The target is a DUF3247 family protein from Xanthomonadaceae, and the sequence shown may be one domain of it. The site spans several strands, a neighbouring helix and nearby loops.

Target sequence: MSKYADAVHTDPETIAALQAWLPHLPEQAQVLVLLDDGTQVSGTVSVRPTLQTFRDHHEHEGINGVLRLDDLLDPAQQHYIWLDRIREVQPLAPAS

Starting antibody Fv: VH: DVQLQESGPSLVKPSQTLSLTCSVTGDSIGSGIWSWIRKFPGNRLEYMGYVGIFGRTYYNPSLKSRISITRDTSKNQYYLDLNSVTTEDTATYYCANLALDYWGQGTLVTVSA VL: DIVLTQSPATLSVTPGNSVSLSCRASQSVNKKLHWYQQKSHESPRLLIKYSLMRESGIPSRFRGRGRGTRFRLSINSVETEDFGMYFCQQGDIVPPTFGGGTKLEIK

Structure prediction before any mutation:
């Protein structure tokens, strides 16, 4: 069964940009993620995301990835974030 | 731990450019999102903008094309330039990270003829 | 932008008494509402993050609560070092925005 995404990417420059987020999202890191709509989501990276092949809703194949964050306040709540929706990533201080 | 320190002139004349430096110690600025905030007389706080991990910026629309935030990762510093200042830009300016859990001590900048 | 409205603007209290400060948001910010203390000639100090989490080193007399659009900061048995300005700040949507502040002063 094909995995579907709202957007997929085939151009090398965009794929490189998606890949550039991965070192900032190591497993168990606490991060603040700023989304392209201005929303801020804070949580713990449950597993380091990977780039994978998806299909869009027009059946075009391309690259994207999914970040799962366990919410900072309620770890039972998960956030699933497409890597191409990420505007910025900030590590949260360990003392917090 | 992470510490931020503002530096720059305390007095700027109208129509000039206000230029400030934030020096960061205890972490690399290349791995974070770094902000400028100002507090006006009367205690109103305004978020001015940020520079992010890859050098991308956000500027508050209230400042439009007057603001520029840049960084120099080799010096571990980031900068504010605010063009064409007026007396209404008199404020205490702070550097901070985007999460606003680290703040500099602030620097008062007065715009006066 | 999300508007935060703090009330009251000024709160006069005798040390040892308790107070409650209010912050209302123009739209839901879920629990992404933070409280800062700022004393004269100092930078803002983060007290409470995410509505209810005390920052390290903050006394237990400070308590936050609320969600959505209505938030409160309580200070039980106010001490002399607690006088100053208090700001709420939303961290849900960029740009971060701040309330107008509540001045806590000695009665």
């Amino acid at each position: 069964m094909s995995k579907y995404a709202d957007a997929v990417h085939t151009d090398p420059e965009t794929i490189a940009a998606l890949q550039a987020w991965l070192p900032h999202l190591p497993e168990q890191a606490q991060v603040l993620v700023l989304l392209d709509d201005g929303t801020q989501v804070s949580g713990t990276v449950s597993v380091r995301p990977t780039l994978q092949t998806f299909r869009d809703h027009h059946e075009h194949e391309g690259i994207n990835g999914v970040l799962r964050l366990d919410d900072l306040l309620d770890p039972a709540q998960q956030h699933y974030i497409w890597l191409d929706r990420i505007r910025e990533v900030q590590p949260l201080a360990p003392a917090s | 731990d992470v510490q931020l320190q503002e530096s720059g002139p305390s007095l700027v004349k109208p129509s000039q450019t206000l230029s400030l430096t934030c020096s960061v110690t205890g972490d690399s600025i290349g791995s974070g999102i770094w902000s400028w905030i100002r507090k006006f007389p009367g205690n109103r706080l305004e978020y001015m903008g940020y520079v992010g991990i890859f050098g991308r910026t956000y500027y508050n629309p209230s400042l439009k094309s007057r603001i520029s935030i840049t960084r120099d990762t080799s010096k571990n510093q980031y900068y504010l330039d605010l063009n064409s200042v007026t007396t209404e830009d008199t404020a205490t300016y702070y550097c901070a990270n985007l999460a606003l859990d680290y703040w500099g001590q602030g620097t008062l900048v007065t715009v006066s003829a | 932008d999300i508007v935060l409205t703090q009330s009251p603007a000024t709160l006069s209290v005798t040390p040892g008494n308790s107070v409650s400060l209010s912050c209302r948001a123009s739209q839901s910010v879920n629990k992404k509402l933070h409280w800062y203390q700022q004393k004269s000639h100092e930078s803002p100090r983060l007290l409470i993050k995410y509505s209810l989490m005390r920052e390290s080193g903050i006394p237990s007399r400070f308590r936050g609560r609320g969600r959505g659009t209505r938030f409160r900061l309580s200070i039980n048995s106010v001490e002399t070092e607690d006088f100053g300005m208090y700001f709420c700040q939303q961290g849900d949507i960029v740009p971060p925005t701040f309330g107008g502040g509540t001045k806590l002063e000695i009665k």

All structures are computed, and every outcome reflects a prediction rather than a measured affinity. Numbering is sequential along each chain. Binder residues carry HC (heavy chain) or LC (light chain), and unprefixed residues belong to the target.

In the starting design, which is the first running best, the HC covers the strand from Arg87 to Gln90 and reaches Ala20, Trp21 and His24 on the helix. The LC lies along Gly38 to Ser42 and meets Leu72 and Leu73 in a loop.

Trial 1, HC Leu98→Phe in CDR-H3, is predicted to leave binding about the same. The leucine's backbone hydrogen bond to Gln90 gives way to ring packing against Leu32 and Gln40. Other contacts come and go around Gln40 and Gln90, so the larger side chain seems to trade one set of interactions for another.

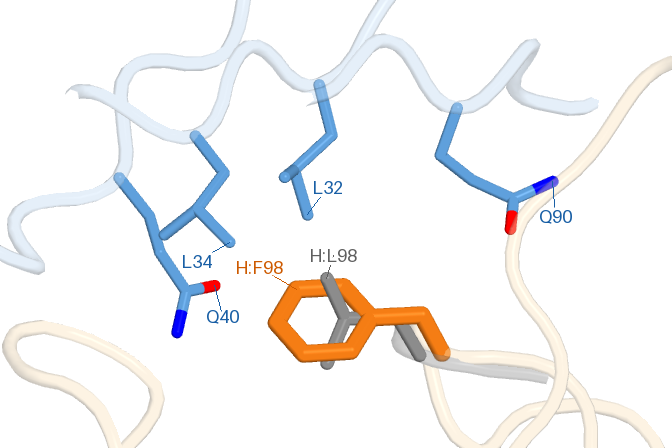
HC Leu98→Phe beside Leu32, Leu34, Gln40 and Gln90, with the old side chain gray, the new one orange and target residues blue. These views use one predicted model apiece and draw its polar contacts as dashes; some don't hold up in repeat predictions, and the text doesn't count them.

Trial 2 combines HC Leu98→Phe with HC Gly52→Asn in CDR-H2 and is predicted to bind far worse. The asparagine hydrogen-bonds to Glu88, which glycine only grazed, but neighbouring HC Ile53 loses its backbone bond to Glu88 and its packing on Val89. Since the phenylalanine alone is neutral, the asparagine or the pairing is the likely cause.

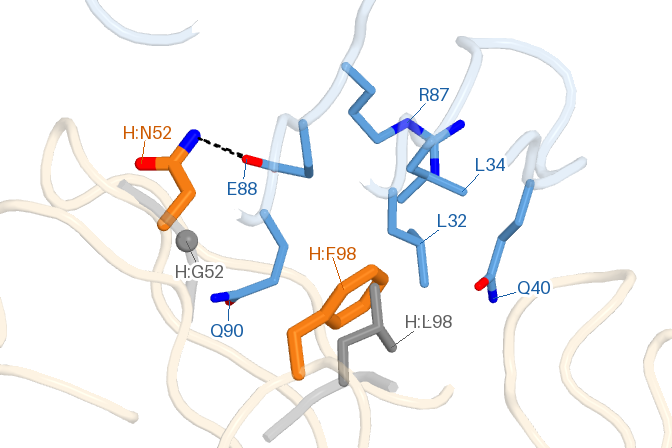
HC Leu98→Phe and HC Gly52→Asn near Leu32, Gln40, Glu88 and Gln90.

Trial 3 pairs HC Tyr102→Trp in CDR-H3 with LC Asp92→Leu in CDR-L3, and no real difference in binding is predicted. Either ring at HC 102 only skims the target. LC 92 bonds to Gln40 backbone to backbone, which leucine can do as well as aspartate.

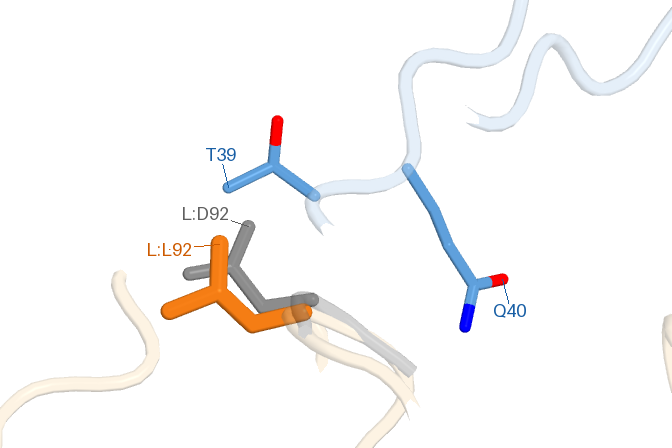
LC Asp92→Leu beside Thr39 and Gln40.

With HC Gly32→Gln in CDR-H1 and LC Asp92→Tyr, trial 4 is predicted to bind better and becomes the running best. Glutamine reaches Gln90 and Pro91, where glycine offered almost no surface, while the tyrosine keeps the backbone bond to Gln40. HC Ile33 also gains a backbone bond to Gln90, and LC Ile93 packs against Gly38. The two changes' contributions cannot be separated.

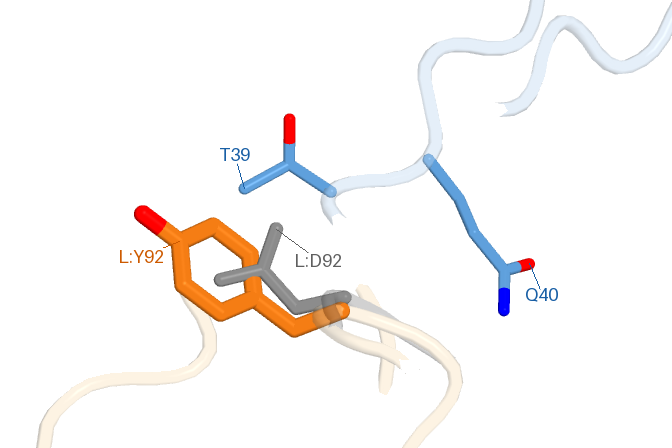
LC Asp92→Tyr beside Thr39 and Gln40.

Trial 5, HC Leu98→Val with LC Val94→Phe in CDR-L3, is expected to be a much weaker binder. Previously HC Leu98 bonded to Gln90 through its backbone, and LC Val94 lay against Leu34 and Gln40 with a backbone bond to Gly38. The variant has no reliable modelled placement, so crowding by the ring or a poor fit of the shorter valine remains conjecture.

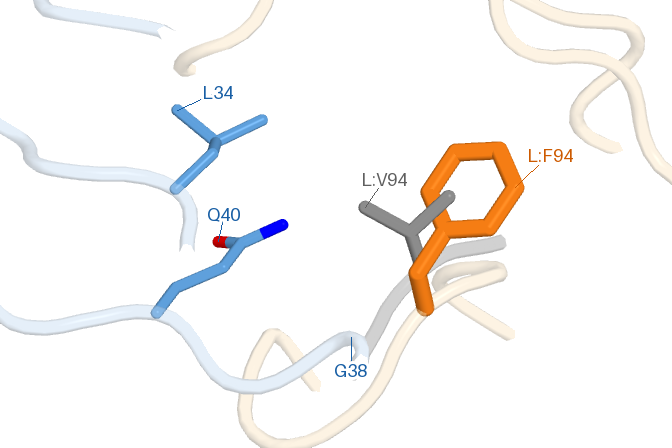
LC Val94→Phe with Leu34, Gly38 and Gln40.

In trial 6, HC Arg56→Met in CDR-H2 and LC Val94→Asn are predicted to weaken binding sharply. The arginine packed against Arg87 despite their like charges, and the valine gave Leu34 a nonpolar partner. Relieving that repulsion might seem helpful, but the complex cannot be modelled with confidence, and either change could be responsible.

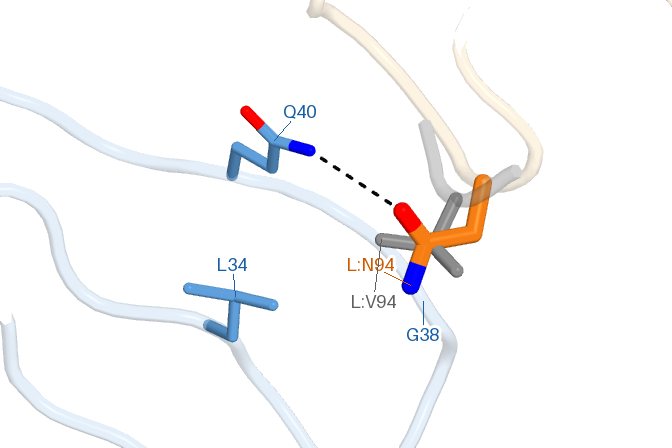
LC Val94→Asn with Leu34, Gly38 and Gln40.

Trial 7 makes HC Arg56→His and HC Tyr102→Arg, and it is predicted to bind worse. Histidine gives up the packing on Arg87 and only brushes Glu88, while HC 102 stays marginal, near Ala93. Arginine's reach and its charge beside acidic Glu88 may matter at HC 56, though that change is not tested alone.

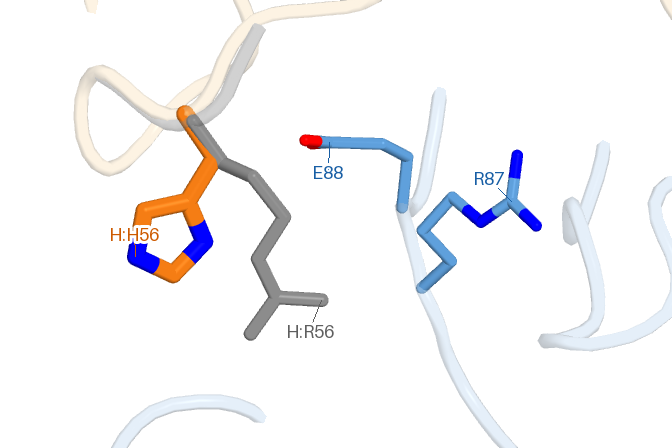
HC Arg56→His near Arg87 and Glu88.

Trial 8, LC Lys32→Tyr in CDR-L1, is predicted to strengthen binding and becomes the running best. Lysine offered a hydrogen bond to the Gln40 backbone. Tyrosine instead lies against Val41 and Ser42 and bonds to the Ser42 backbone, suggesting that this uncharged stretch of strand suits a broad ring with a polar tip. Nearby, LC Lys31 gains a salt bridge to Asp71 and LC Leu52 meets Leu73, although LC Tyr50 and LC Ile93 lose some packing.

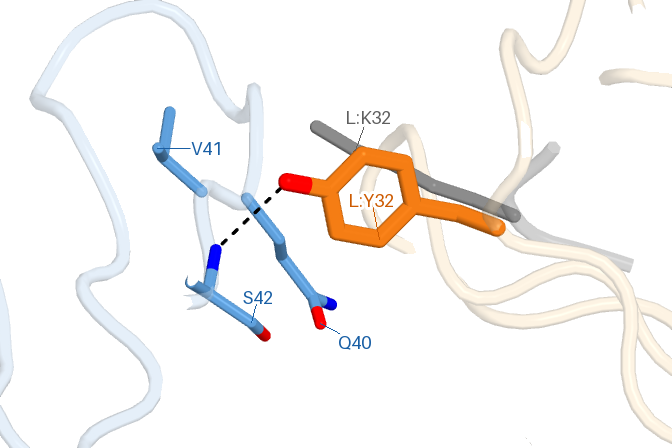
LC Lys32→Tyr against Gln40, Val41 and Ser42.

For trial 9, LC Tyr92→Lys with LC Val94→Asn, predicted binding is essentially unchanged. Both positions keep their backbone bonds, and lysine adds another hydrogen bond to the Gln40 backbone. Asparagine rests on Gly38 instead of Leu34 and Gln40, while HC Leu98 picks up Leu34. Its tolerance here casts suspicion on HC Met56 in trial 6, although the surrounding sequence differs.

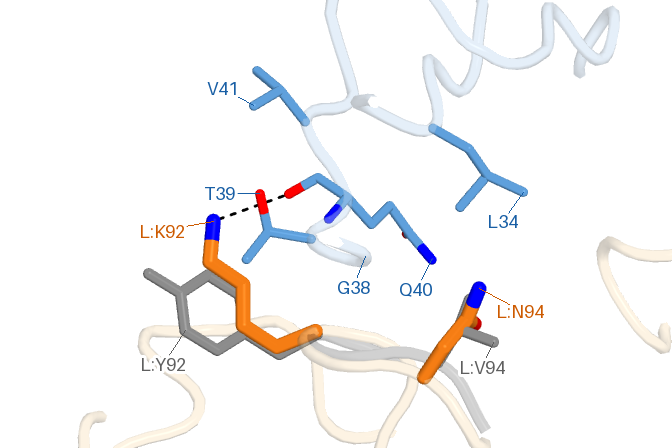
LC Tyr92→Lys and LC Val94→Asn near Leu34, Gly38, Thr39 and Gln40.

LC Leu52→Ile in CDR-L2, in trial 10, is expected to bind about as well as the running best, which stays in place. Both isomers pack against Leu73, so this hydrophobic contact appears indifferent to where the side chain branches.

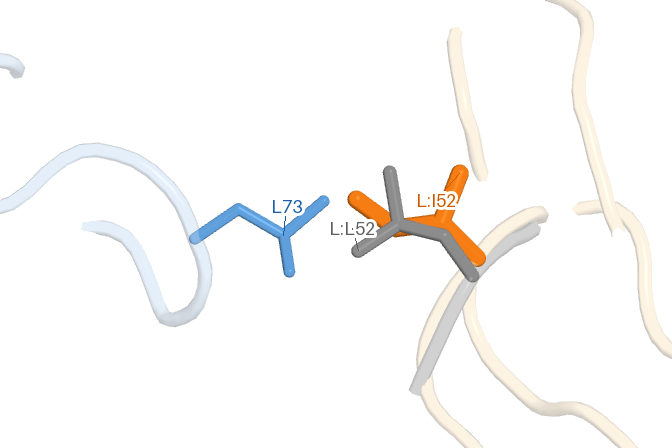
LC Leu52→Ile beside Leu73.

Trial 11, HC Gly52→Asp, is predicted to bind far worse. No dependable bound arrangement emerges, so there are no new contacts to inspect. The glycine sits just off Glu88, and aspartate plausibly brings both unwanted bulk and a repelling negative charge.

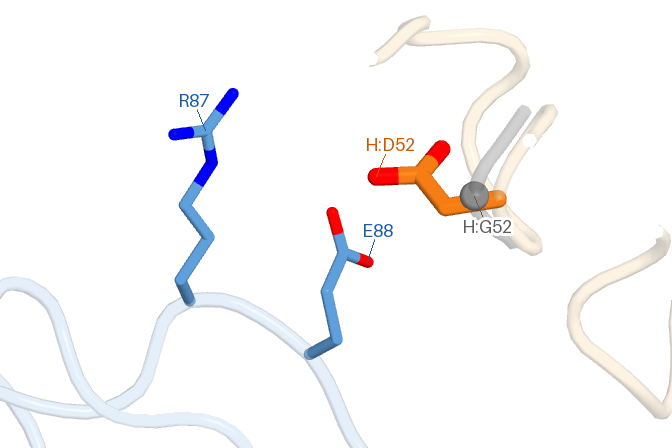
HC Gly52→Asp near Arg87 and Glu88.

Trial 12 joins HC Ile33→Trp in CDR-H1 to LC Tyr92→Ser and is expected to be a far weaker binder. The isoleucine packed on Glu88 and Gln90 and bonded to Gln90 through its backbone, while the tyrosine's backbone paired with Gln40. The variant's position on the target is uncertain. LC 92 has accepted varied side chains, so an oversized tryptophan is a reasonable but unproven explanation.

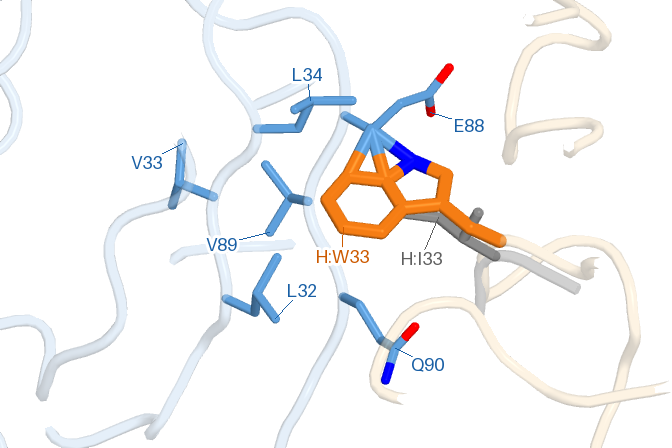
HC Ile33→Trp among Leu32, Leu34, Glu88, Val89 and Gln90.

On its own in trial 13, HC Gly52→Asn is predicted to weaken binding. Asparagine again packs on and hydrogen-bonds to Glu88, and HC Tyr50 bonds there too. However, HC Ile53 leaves Trp21, HC Arg56 loses a bond to the Arg87 backbone, and HC Leu98 loses its backbone bond to Gln90. Taken with the aspartate result, this suggests that glycine's small size or flexibility lets the surrounding loop settle, which is worth more than an added hydrogen bond.

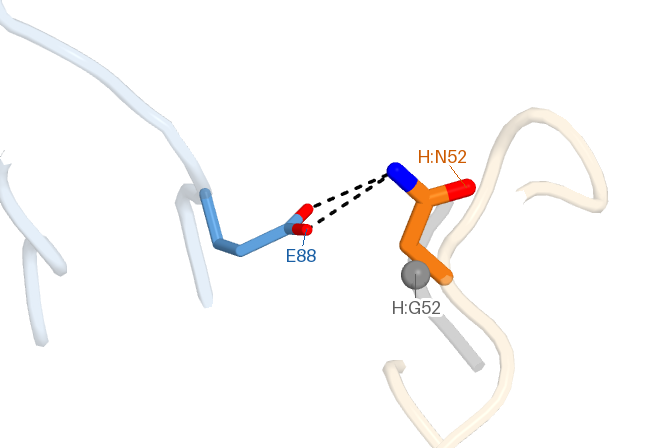
HC Gly52→Asn beside Glu88.

In trial 14, LC Tyr50→Asn in CDR-L2 with LC Tyr92→His is predicted to bind worse. LC Tyr50 hydrogen-bonded to Ser42 and packed on Ser42 and Leu72, whereas the short asparagine scarcely reaches Leu72 and Leu73. LC Tyr32 loses its hold on Ser42 as well, while the histidine preserves the backbone bond to Gln40. The lost contacts cluster around LC 50, hinting that the two tyrosines at Ser42 support each other, but neither change is isolated.

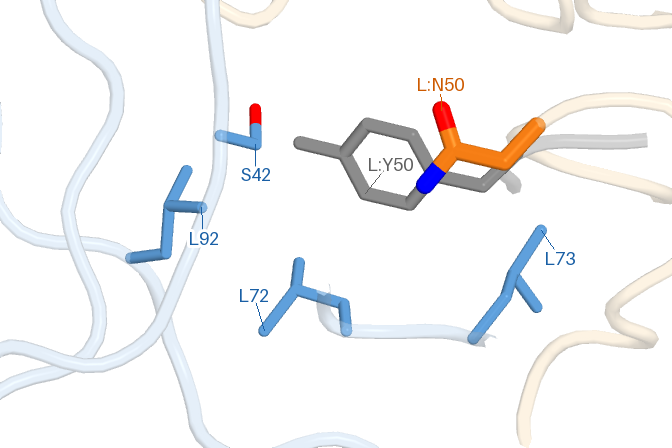
LC Tyr50→Asn near Ser42, Leu72 and Leu73.

Trial 15, LC Lys31→Tyr in CDR-L1 with LC Val94→Leu, is expected to be a stronger binder and becomes the running best. Tyrosine replaces the salt bridge to Asp71 with a hydrogen bond and packs on Asp71 as well as Leu73. Leucine retains the Leu34 contact and the Gly38 backbone bond, and packs on Gly38 in place of Gln40. LC Gly91 gains a backbone bond to Gln40, and LC Ile93 meets Thr39. Closer packing may explain the gain, which belongs to the pair.

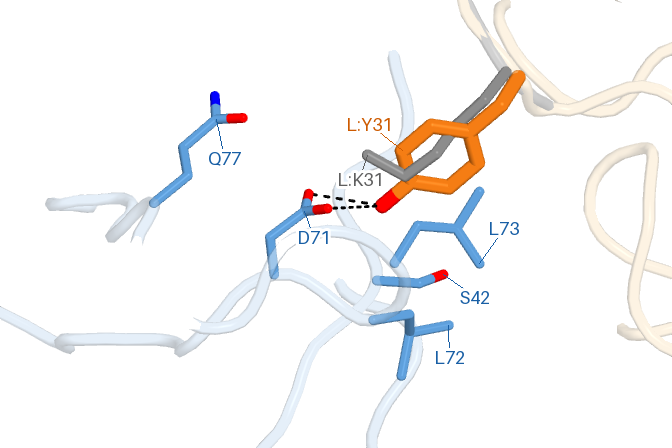
LC Lys31→Tyr near Asp71, Leu72, Leu73 and Gln77.

The trial 15 design is the best overall, carrying HC Gly32→Gln and LC Lys31→Tyr, Lys32→Tyr, Asp92→Tyr and Val94→Leu. It is predicted to bind far better than the starting design, and its interface is modelled with confidence.

Final design: VH: DVQLQESGPSLVKPSQTLSLTCSVTGDSIGSQIWSWIRKFPGNRLEYMGYVGIFGRTYYNPSLKSRISITRDTSKNQYYLDLNSVTTEDTATYYCANLALDYWGQGTLVTVSA VL: DIVLTQSPATLSVTPGNSVSLSCRASQSVNYYLHWYQQKSHESPRLLIKYSLMRESGIPSRFRGRGRGTRFRLSINSVETEDFGMYFCQQGYILPPTFGGGTKLEIK

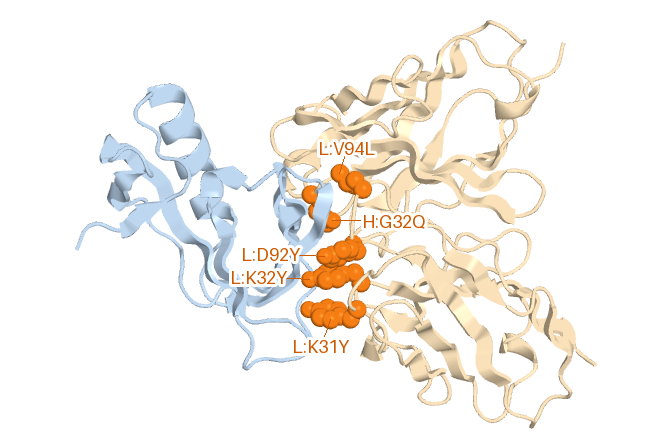
The whole final complex, with the target pale blue, the binder pale orange and side chains that differ from the start as orange spheres.

Against this target, the predictions favor tyrosines at LC 31, 32 and 50, whose rings and hydroxyls suit the patch running from Gln40 and Ser42 to Asp71, Leu72 and Leu73. LC Tyr32 is the only gain traced to a single change. Aliphatic side chains at LC 52 and 53 complete the cover of Leu73. CDR-L3 holds Gly38 and Gln40 largely through its backbone, leaving LC 92 fairly permissive, while the best design sets a leucine at LC 94 against Leu34.

On the other chain, the favored arrangement has HC Gln32 hydrogen-bonding to Gln90, HC Ile33 and HC Tyr50 packing along the Glu88 strand, and hydrophobic HC Ile53 and HC Phe54 on the helix. The predictions favor keeping HC Gly52 and, less certainly, HC Arg56. The clearest thing to avoid is asparagine or aspartate at HC 52. HC Trp33, HC Val98, LC Asn50 and LC Phe94 also warrant caution, though each is seen only alongside another change.